The target is the CDK-activating kinase assembly factor MAT1 from Arthropoda.

Target sequence: MDDQVCPKCKTTRYRNPSMKLMVNDCGHNLCDSCVELLFVKGSGSCPECQIPLRKVNFRVQLFDDALVDREVDIRRRILRDYNKKRDDFDSLRSYNDYLESIEDIIFNLCNDIDILDTNKRINDYKENKQG

Starting nanobody, numbered sequentially along the chain: QVQLQESGGGLVQAGGSLRLSCAASGRTYRIGIAGWFRQAPGTEREFVAAIIVSIGKTYYADSVKGRFTISIDKAKNTVYLQMNSLKPEDTAVYYCAARRLRRSSGGWQYWGQGTQVTVSS

Modelled complex:
């Protein structure tokens, strides 16, 4: 489970300012040097999850800031519509269920899971709120 | 969290077929990728197949490509592995596994207990 190919480099931007983190279909990161080493023949397996990947599908990712920025943007958009407060609920349980549904939506959007159903859920909520 | 339960293992003759099932329960919306691994005695656990739940894209180890098919029934929260043209070297304990699509550390977060597949010559 804990394959240390890329973590063994232990490369950070502080230690290696020219380091580029790359990402592929499985969502795990590898530095550009490890991608060249492990995928020299054009394909190989992700050292974290062993899913076979193609070298051409690696994309540069500028640290985790891009992932953090995406989640922040998604959360901001969702909370603009989902703006009920604790006082809008009869019980702590119903308020907590509301909060959990928000986190489920954000999780799905961030991870590209159940997008059609999730967008329908969002649209249904917005229409009920307008009505 | 997420609980995974395999079924469908057993003894089968070489050249035969077998279908494994993996039922998921709990917080299944957290599953972005589902897959199968296998482990024969004295060997490391090896990747067999994976599927990205949202788009259905599949991945296979070279040793099973063309013989095994991974699929998913989202309504039943169940992942399948159809194994055709089985060989004695496919004998192993097969594990269902699941992970989030992003921000995962350590590879795969959820594992089943395993189901034995034995292929006799």
């Amino acid at each position: 489970m804990d394959d240390q190919v890329c973590p063994k480099c232990k490369t950070t931007r502080y230690r290696n300012p020219s380091m580029k983190l790359m990402v592929n279909d499985c969502g795990h990161n590898l530095c550009d040097s490890c991608v060249e080493l492990l995928f020299v023949k054009g394909s190989g397996s992700c050292p974290e999850c062993q899913i076979p990947l193609r070298k051409v599908n690696f994309r540069v990712q500028l640290f985790d800031d891009a992932l953090v920025d995406r989640e922040v943007d998604i959360r901001r958009r969702i909370l603009r519509d989902y703006n009920k407060k604790r006082d809008d609920f009869d019980s702590l349980r119903s308020y907590n269920d509301y909060l959990e549904s928000i986190e489920d939506i954000i999780f799905n959007l961030c991870n590209d899971i159940d997008i059609l159903d999730t967008n329908k859920r969002i649209n249904d909520y917005k229409e009920n709120k307008q009505g | 969290q997420v609980q995974l339960q395999e079924s469908g293992g057993g003894l089968v003759q070489a050249g035969g077929s077998l279908r494994l099932s993996c039922a998921a329960s709990g917080r299944t919306y957290r599953i972005g990728i589902a897959g199968w691994f296998r482990q024969a005695p004295g060997t490391e656990r090896e990747f067999v197949a994976a599927i990205i739940v949202s788009i259905g894209k599949t991945y296979y180890a070279d040793s099973v490509k063309g013989r095994f098919t991974i699929s998913i029934d989202k309504a039943k929260n169940t992942v399948y592995l159809q194994m055709n043209s089985l060989k004695p070297e496919d004998t192993a304990v097969y594990y269902c596994a699941a992970r989030r699509l992003r921000r995962s550390s350590g590879g795969w977060q959820y594992w089943g207990q395993g189901t034995q597949v034995t292929v006799s010559s």

All structures and outcomes described here are a model's predictions, plausible but never measured.

## Step 1: Positions 101, 107 and 108

L101H, G107H and W108V, all in CDR3, together score far below the starting sequence. The binder's Trp108 normally hydrogen-bonds to the backbone of target Cys49 and packs against Cys49 and Ile51, while its Leu101 and Gly107 only graze the target. The variant has no reliable binding pose. Valine lacks both the broad ring and the hydrogen-bond donor of tryptophan, a plausible cause, though the histidines may contribute.

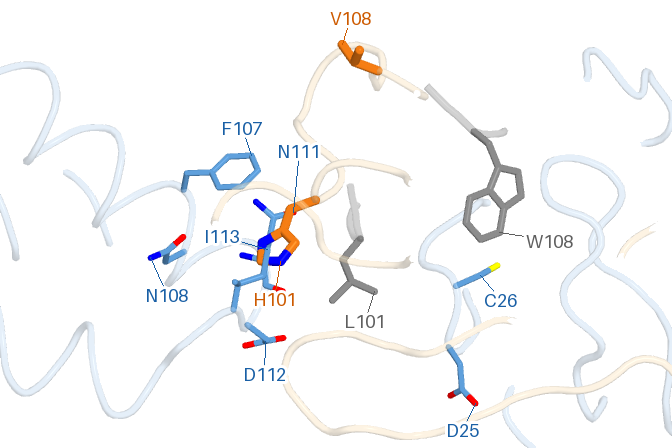
L101H and W108V laid onto the parent pose, with old side chains gray, new ones orange and target residues, including Asp25, Cys26 and Phe107, blue. Dashes in these pictures mark polar contacts in a single prediction; only those that persist from model to model count as bonds in the text.

## Step 2: Position 33

I33T, in CDR1, underperforms in silico. The binder's Ile33 packs against target Cys26 and Ile51, and with threonine the model cannot place the nanobody confidently. Threonine keeps the branched shape but is smaller and polar, so it probably covers this nonpolar patch less well.

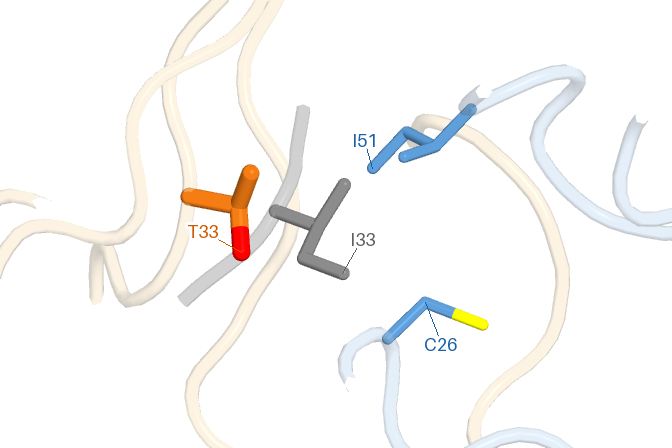
I33T beside target Cys26 and Ile51.

## Step 3: Positions 27, 29 and 100

R27E, Y29N and R100Q leave the prediction about level, so the parent sequence stays. In CDR1, Arg27 had formed a salt bridge with target Glu100, and Tyr29 had hydrogen-bonded to target Asp104 and packed on Asp104 and Phe107. The binder now shifts: its Asn29 brushes target Asp112 and Ile115, while Glu27 and CDR3's Gln100 find no lasting partner. Losing the original CDR1 contacts so cheaply suggests they contribute little.

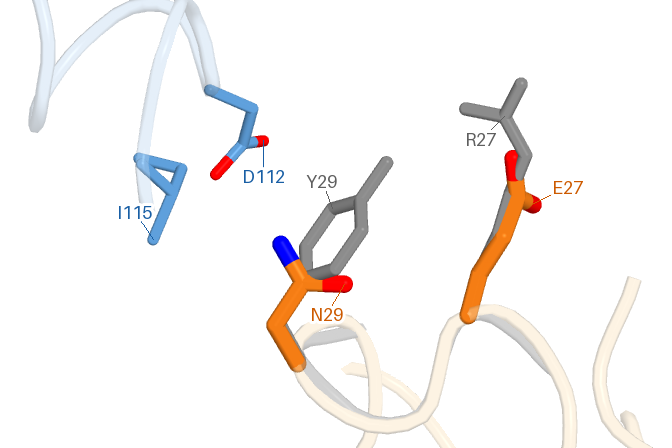
Y29N and R27E, with the old binder laid onto the new pose and target Asp112 and Ile115 drawn.

## Step 4: Positions 33, 59 and 99

The combination of I33L, Y59F and R99Q is expected to hurt, and no dependable pose emerges. In CDR2, Tyr59 hydrogen-bonds to target Asp25, which phenylalanine cannot do without the hydroxyl. Leucine reshapes the contact with target Cys26 and Ile51, and glutamine replaces a CDR3 arginine that hydrogen-bonds to target His28 and the Cys26 backbone. Any of these could be responsible.

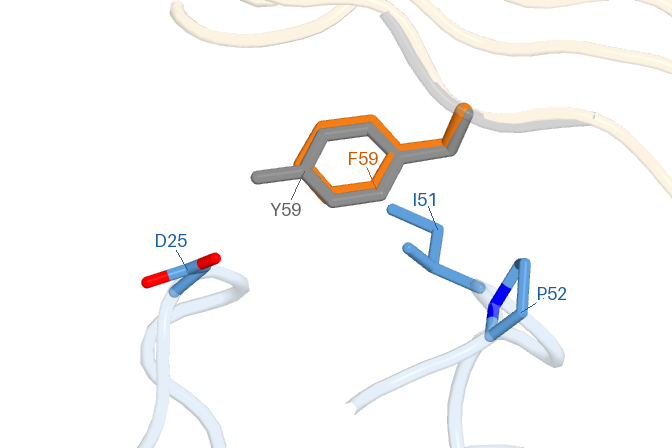
Y59F laid onto the parent pose beside target Asp25, Ile51 and Pro52.

## Step 5: Positions 29, 106 and 107

With Y29F, G106F and G107L, the design comes out far behind in the prediction and lacks a settled pose. Phe29 cannot keep the hydrogen bond to target Asp104, but step 3 gave that up without penalty. Suspicion therefore falls on the two CDR3 glycines, which lie near target Glu48. Bulky replacements may crowd the surface or restrict the loop's shape.

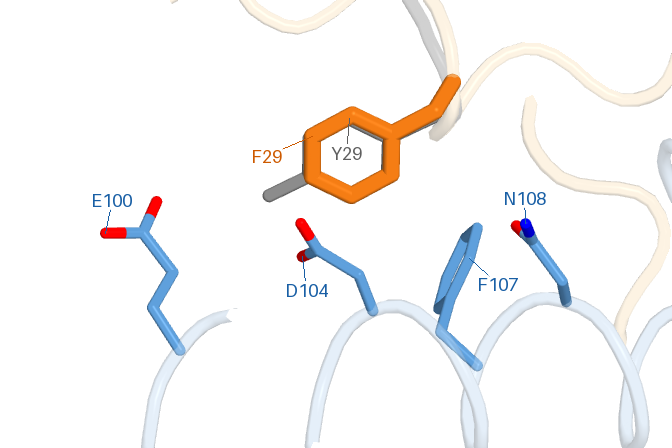
Y29F laid onto the parent pose near target Glu100, Asp104, Phe107 and Asn108.

## Step 6: Positions 50 and 101

A50I with L101I is expected to make a much weaker binder. Ala50 in CDR2 packs directly against target Ile51, whereas the binder's Leu101 only skims target Asp25 and Cys26. The variant cannot be placed with confidence. Perhaps isoleucine overfills a space that suits alanine, although neither change is tested alone.

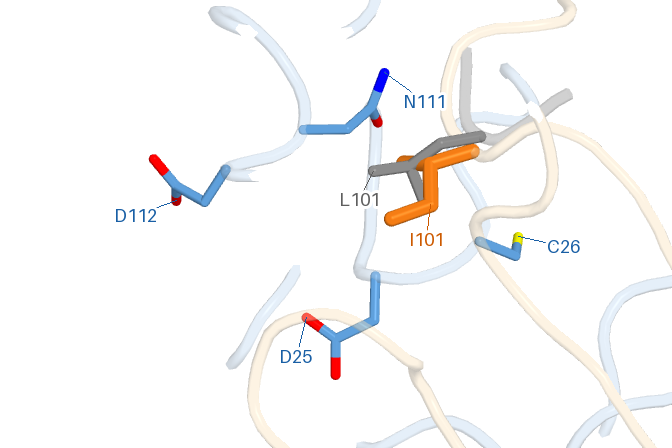
L101I near target Asp25, Cys26, Asn111 and Asp112.

## Step 7: Positions 27 and 102

R27N and R102P together outperform the parent sequence in silico, and both are carried forward. The binder's Arg102 had packed on target Leu67, but close to the like-charged Arg70. Proline removes that likely repulsion and packs against target Ala66, Asp69 and Arg70.

The pose also shifts. In place of the salt bridge to target Glu100, Asn27 hydrogen-bonds to target Asp112 and the Leu109 backbone and rests against Ile115. The binder's Gly26 gains a backbone hydrogen bond to target Asn119, and its Tyr29 settles on target Arg77 and Ile78. CDR1 appears to have found a better seat, but the credit belongs to the pair.

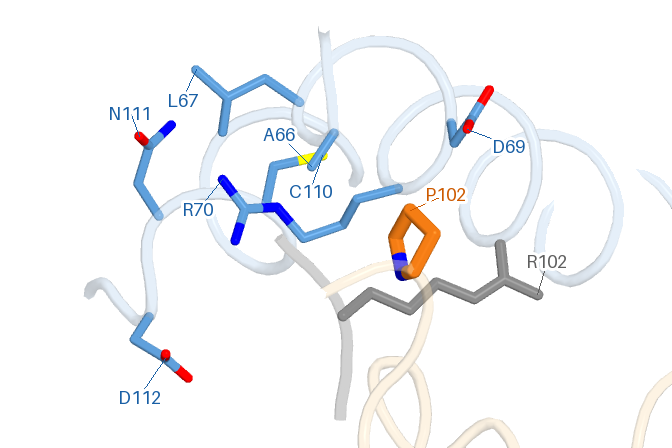
R102P with target residues including Ala66, Leu67, Asp69 and Arg70.

## Step 8: Positions 29, 59 and 107

Y29R, Y59N and G107D underperform by a wide margin in silico, leaving no convincing pose. The binder's Tyr29 now lies among target Arg77, Ile78, Leu109 and Ile122, where arginine would bring positive charge to a largely nonpolar, already positive site. Asn59 loses the ring that covers target Asp25, Ile51 and Pro52, and Asp107 puts an acid near target Glu48. All three are plausible liabilities.

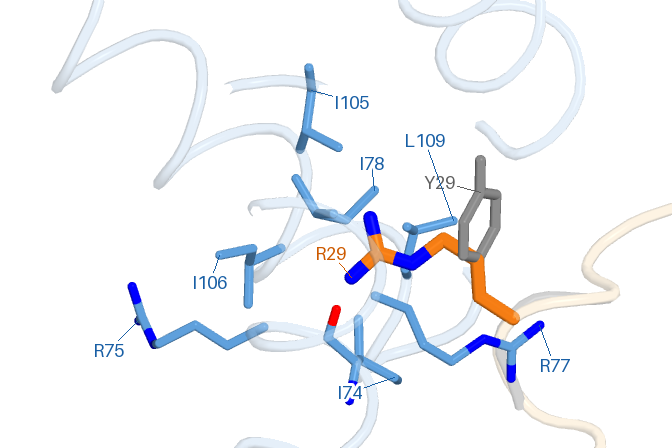
Y29R laid onto the parent pose among target residues including Arg77, Ile78 and Leu109.

## Step 9: Positions 26 and 59

G26K with Y59W scores below the parent sequence. Trp59 still packs on target Asp25, Ile51 and Pro52, but loses tyrosine's hydrogen bond to Asp25. Lys26 gives up the backbone bond to target Asn119, and as the pose shifts, the neighboring Asn27 loses its hold on target Leu109, Asp112 and Ile115. Retaining an aromatic ring at 59 does not seem to offset these losses.

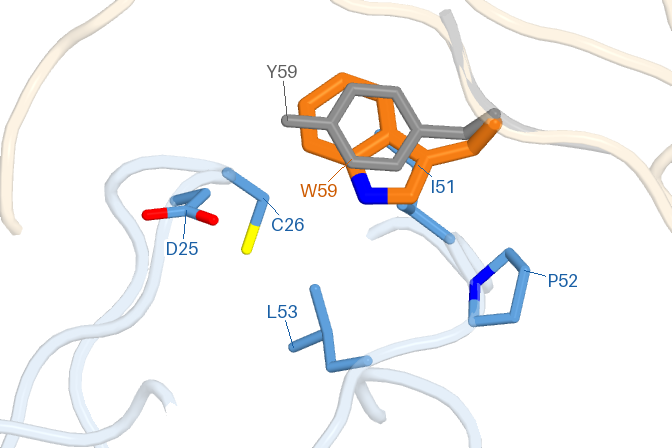
Y59W, with the old binder laid onto the new pose, near target Asp25, Ile51 and Pro52.

## Step 10: Positions 26 and 106

G26W and G106T are expected to hurt considerably. Both glycines had made backbone hydrogen bonds, Gly26 to target Asn119 and Gly106 to target His28. In the shifted pose, Trp26 has no stable contact, Thr106 only brushes target His28 and Glu48, and the binder's Asn27 again loses its partners. Two different substitutions at 26 now accompany that same loss, suggesting that glycine lets CDR1 sit properly.

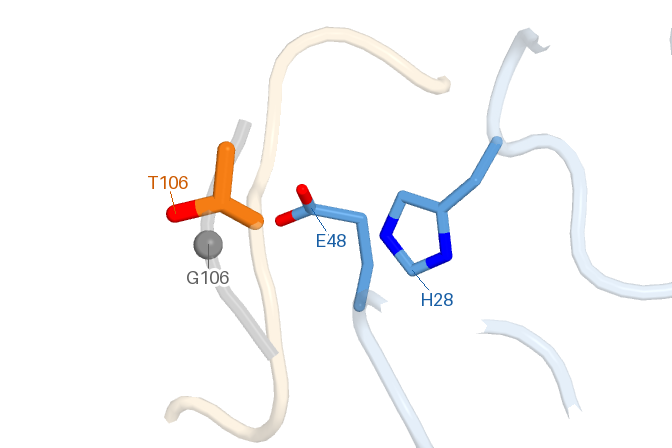
G106T, with the old binder laid onto the new pose, beside target His28 and Glu48.

## Step 11: Position 30

R30Q, alone in CDR1, comes out ahead in the prediction and joins the parent sequence. Arg30 had formed a salt bridge with target Asp112, but also sat near the positive target Arg70. Neutral glutamine packs on Arg70 and hydrogen-bonds to the backbone of target Leu109 and Cys110. The binder's Gln1 gains a backbone bond to Asp112, although its Arg100 now approaches Arg70. A well-placed amide seems worth more here than a salt bridge burdened by nearby repulsion.

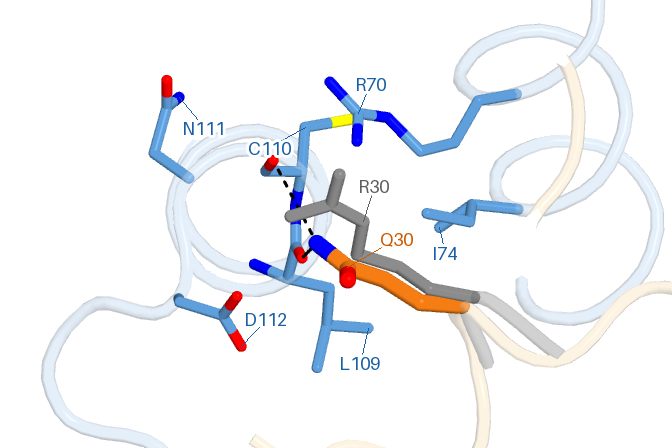
R30Q with target residues including Arg70, Leu109, Cys110 and Asp112.

## Step 12: Positions 30, 106 and 108

Q30Y, G106N and W108V score far below the parent sequence, with no trustworthy pose. Tyrosine replaces the amide that bonds to the backbone of target Leu109 and Cys110, and another side chain is added at the binder's position 106. Valine again removes the ring that lies on target Cys49 and Ile51. Both variants carrying W108V fare poorly, which implicates the tryptophan without isolating it.

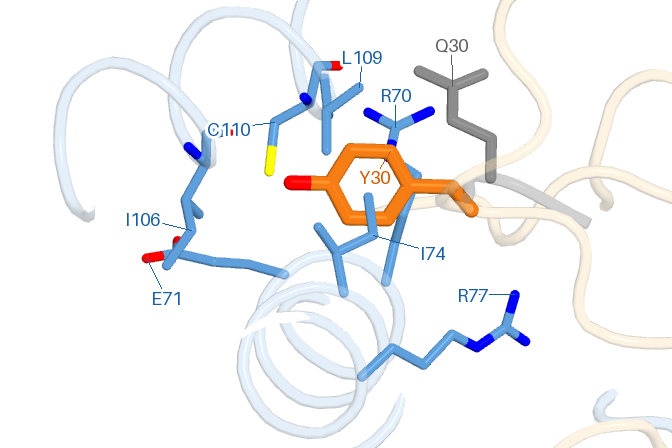
Q30Y laid onto the parent pose near target residues including Arg70, Leu109 and Cys110.

## Step 13: Positions 99, 101 and 104

R99L, L101Y and S104Y, all in CDR3, are expected to give a stronger binder and are carried forward. Where Leu101 made only glancing contact, Tyr101 packs on target Arg70 and Asp73 and hydrogen-bonds to Asp73. Tyrosine suits this pair, offering a ring to the arginine and a hydroxyl to the acid.

Leu99 keeps the packing on target His28 but surrenders arginine's hydrogen bonds, so these appear dispensable here. Tyr104 only grazes target Arg70, and the binder's Pro102 gains contact with target Gly27. Tyr101 is the likeliest contributor, though it is never tested alone.

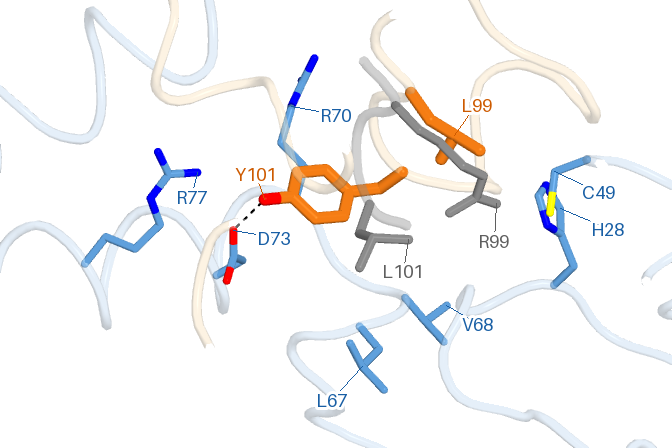
L101Y and R99L with target residues including His28, Arg70 and Asp73.

## Step 14: Positions 57 and 103

The pairing of K57Y and R103F falls far behind in the prediction and yields no reliable pose. Lys57 in CDR2 forms a salt bridge with target Asp25, which tyrosine cannot replace. The binder's Arg103 only brushes target Val68, so the contacts say little about its role. The lost charge pair is the more evident explanation.

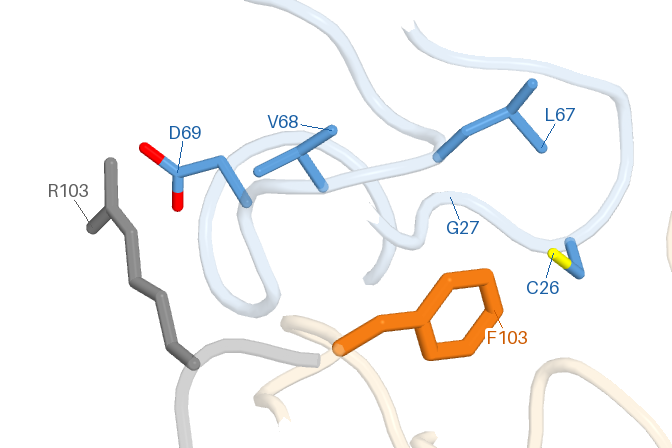
R103F laid onto the parent pose near target residues including Leu67, Val68 and Asp69.

## Step 15: Positions 27, 101 and 102

N27R, Y101L and P102R restore three original residues and are expected to make a far weaker binder. The pose shifts, and Arg27 finds a hydrogen bond to target Asn108 and a salt bridge with Asp114. However, the binder's Leu101 has no steady contact, its Arg102 only skims target Glu71, and its Gly26 and Tyr29 lose their backbone bonds to target Asn119 and Arg77. One new salt bridge seems poor compensation for unseating parts of two loops.

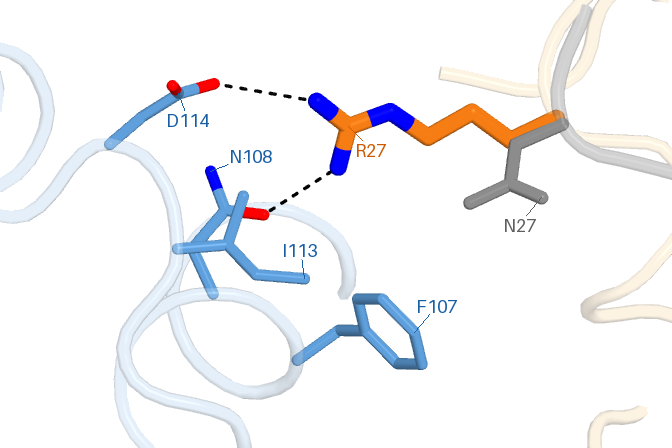
N27R, with the old binder laid onto the new pose, near target Phe107, Asn108, Ile113 and Asp114.

## What the predictions favor

The best design, from step 13, carries R27N, R30Q, R99L, L101Y, R102P and S104Y. It scores far above the start, with a moderately confident predicted interface.

Final sequence: QVQLQESGGGLVQAGGSLRLSCAASGNTYQIGIAGWFRQAPGTEREFVAAIIVSIGKTYYADSVKGRFTISIDKAKNTVYLQMNSLKPEDTAVYYCAALRYPRYSGGWQYWGQGTQVTVSS

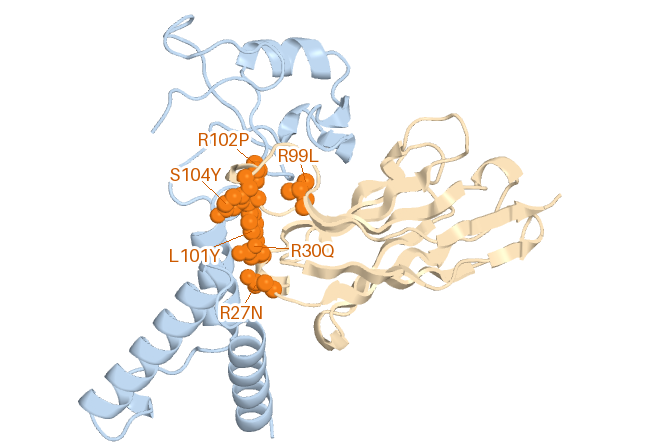
The final complex, with the target pale blue, the binder pale orange and side chains that differ from the start as orange spheres.

The predictions favor keeping nonpolar side chains around target Ile51: the binder's Ile33, Phe47, small Ala50, and aromatic Tyr59 and Trp108. Target Asp25 is served by a positive charge at binder position 57 and a hydroxyl at 59.

Across the target's helices, they favor neutral amides at binder positions 27 and 30 to bond with the backbone around target Leu109, and Tyr29 against target Arg77 and Ile78. In CDR3, Tyr101 suits target Arg70 and Asp73, while Leu99 and Pro102 pack on target His28.

The changes to avoid appear to be arginine at binder positions 27, 30 and 102, loss of the contacts with target Asp25 and Ile51, and replacement of the binder's glycines at 26, 106 and 107. Most of these preferences are inferred from combined changes, with only I33T and R30Q tested alone.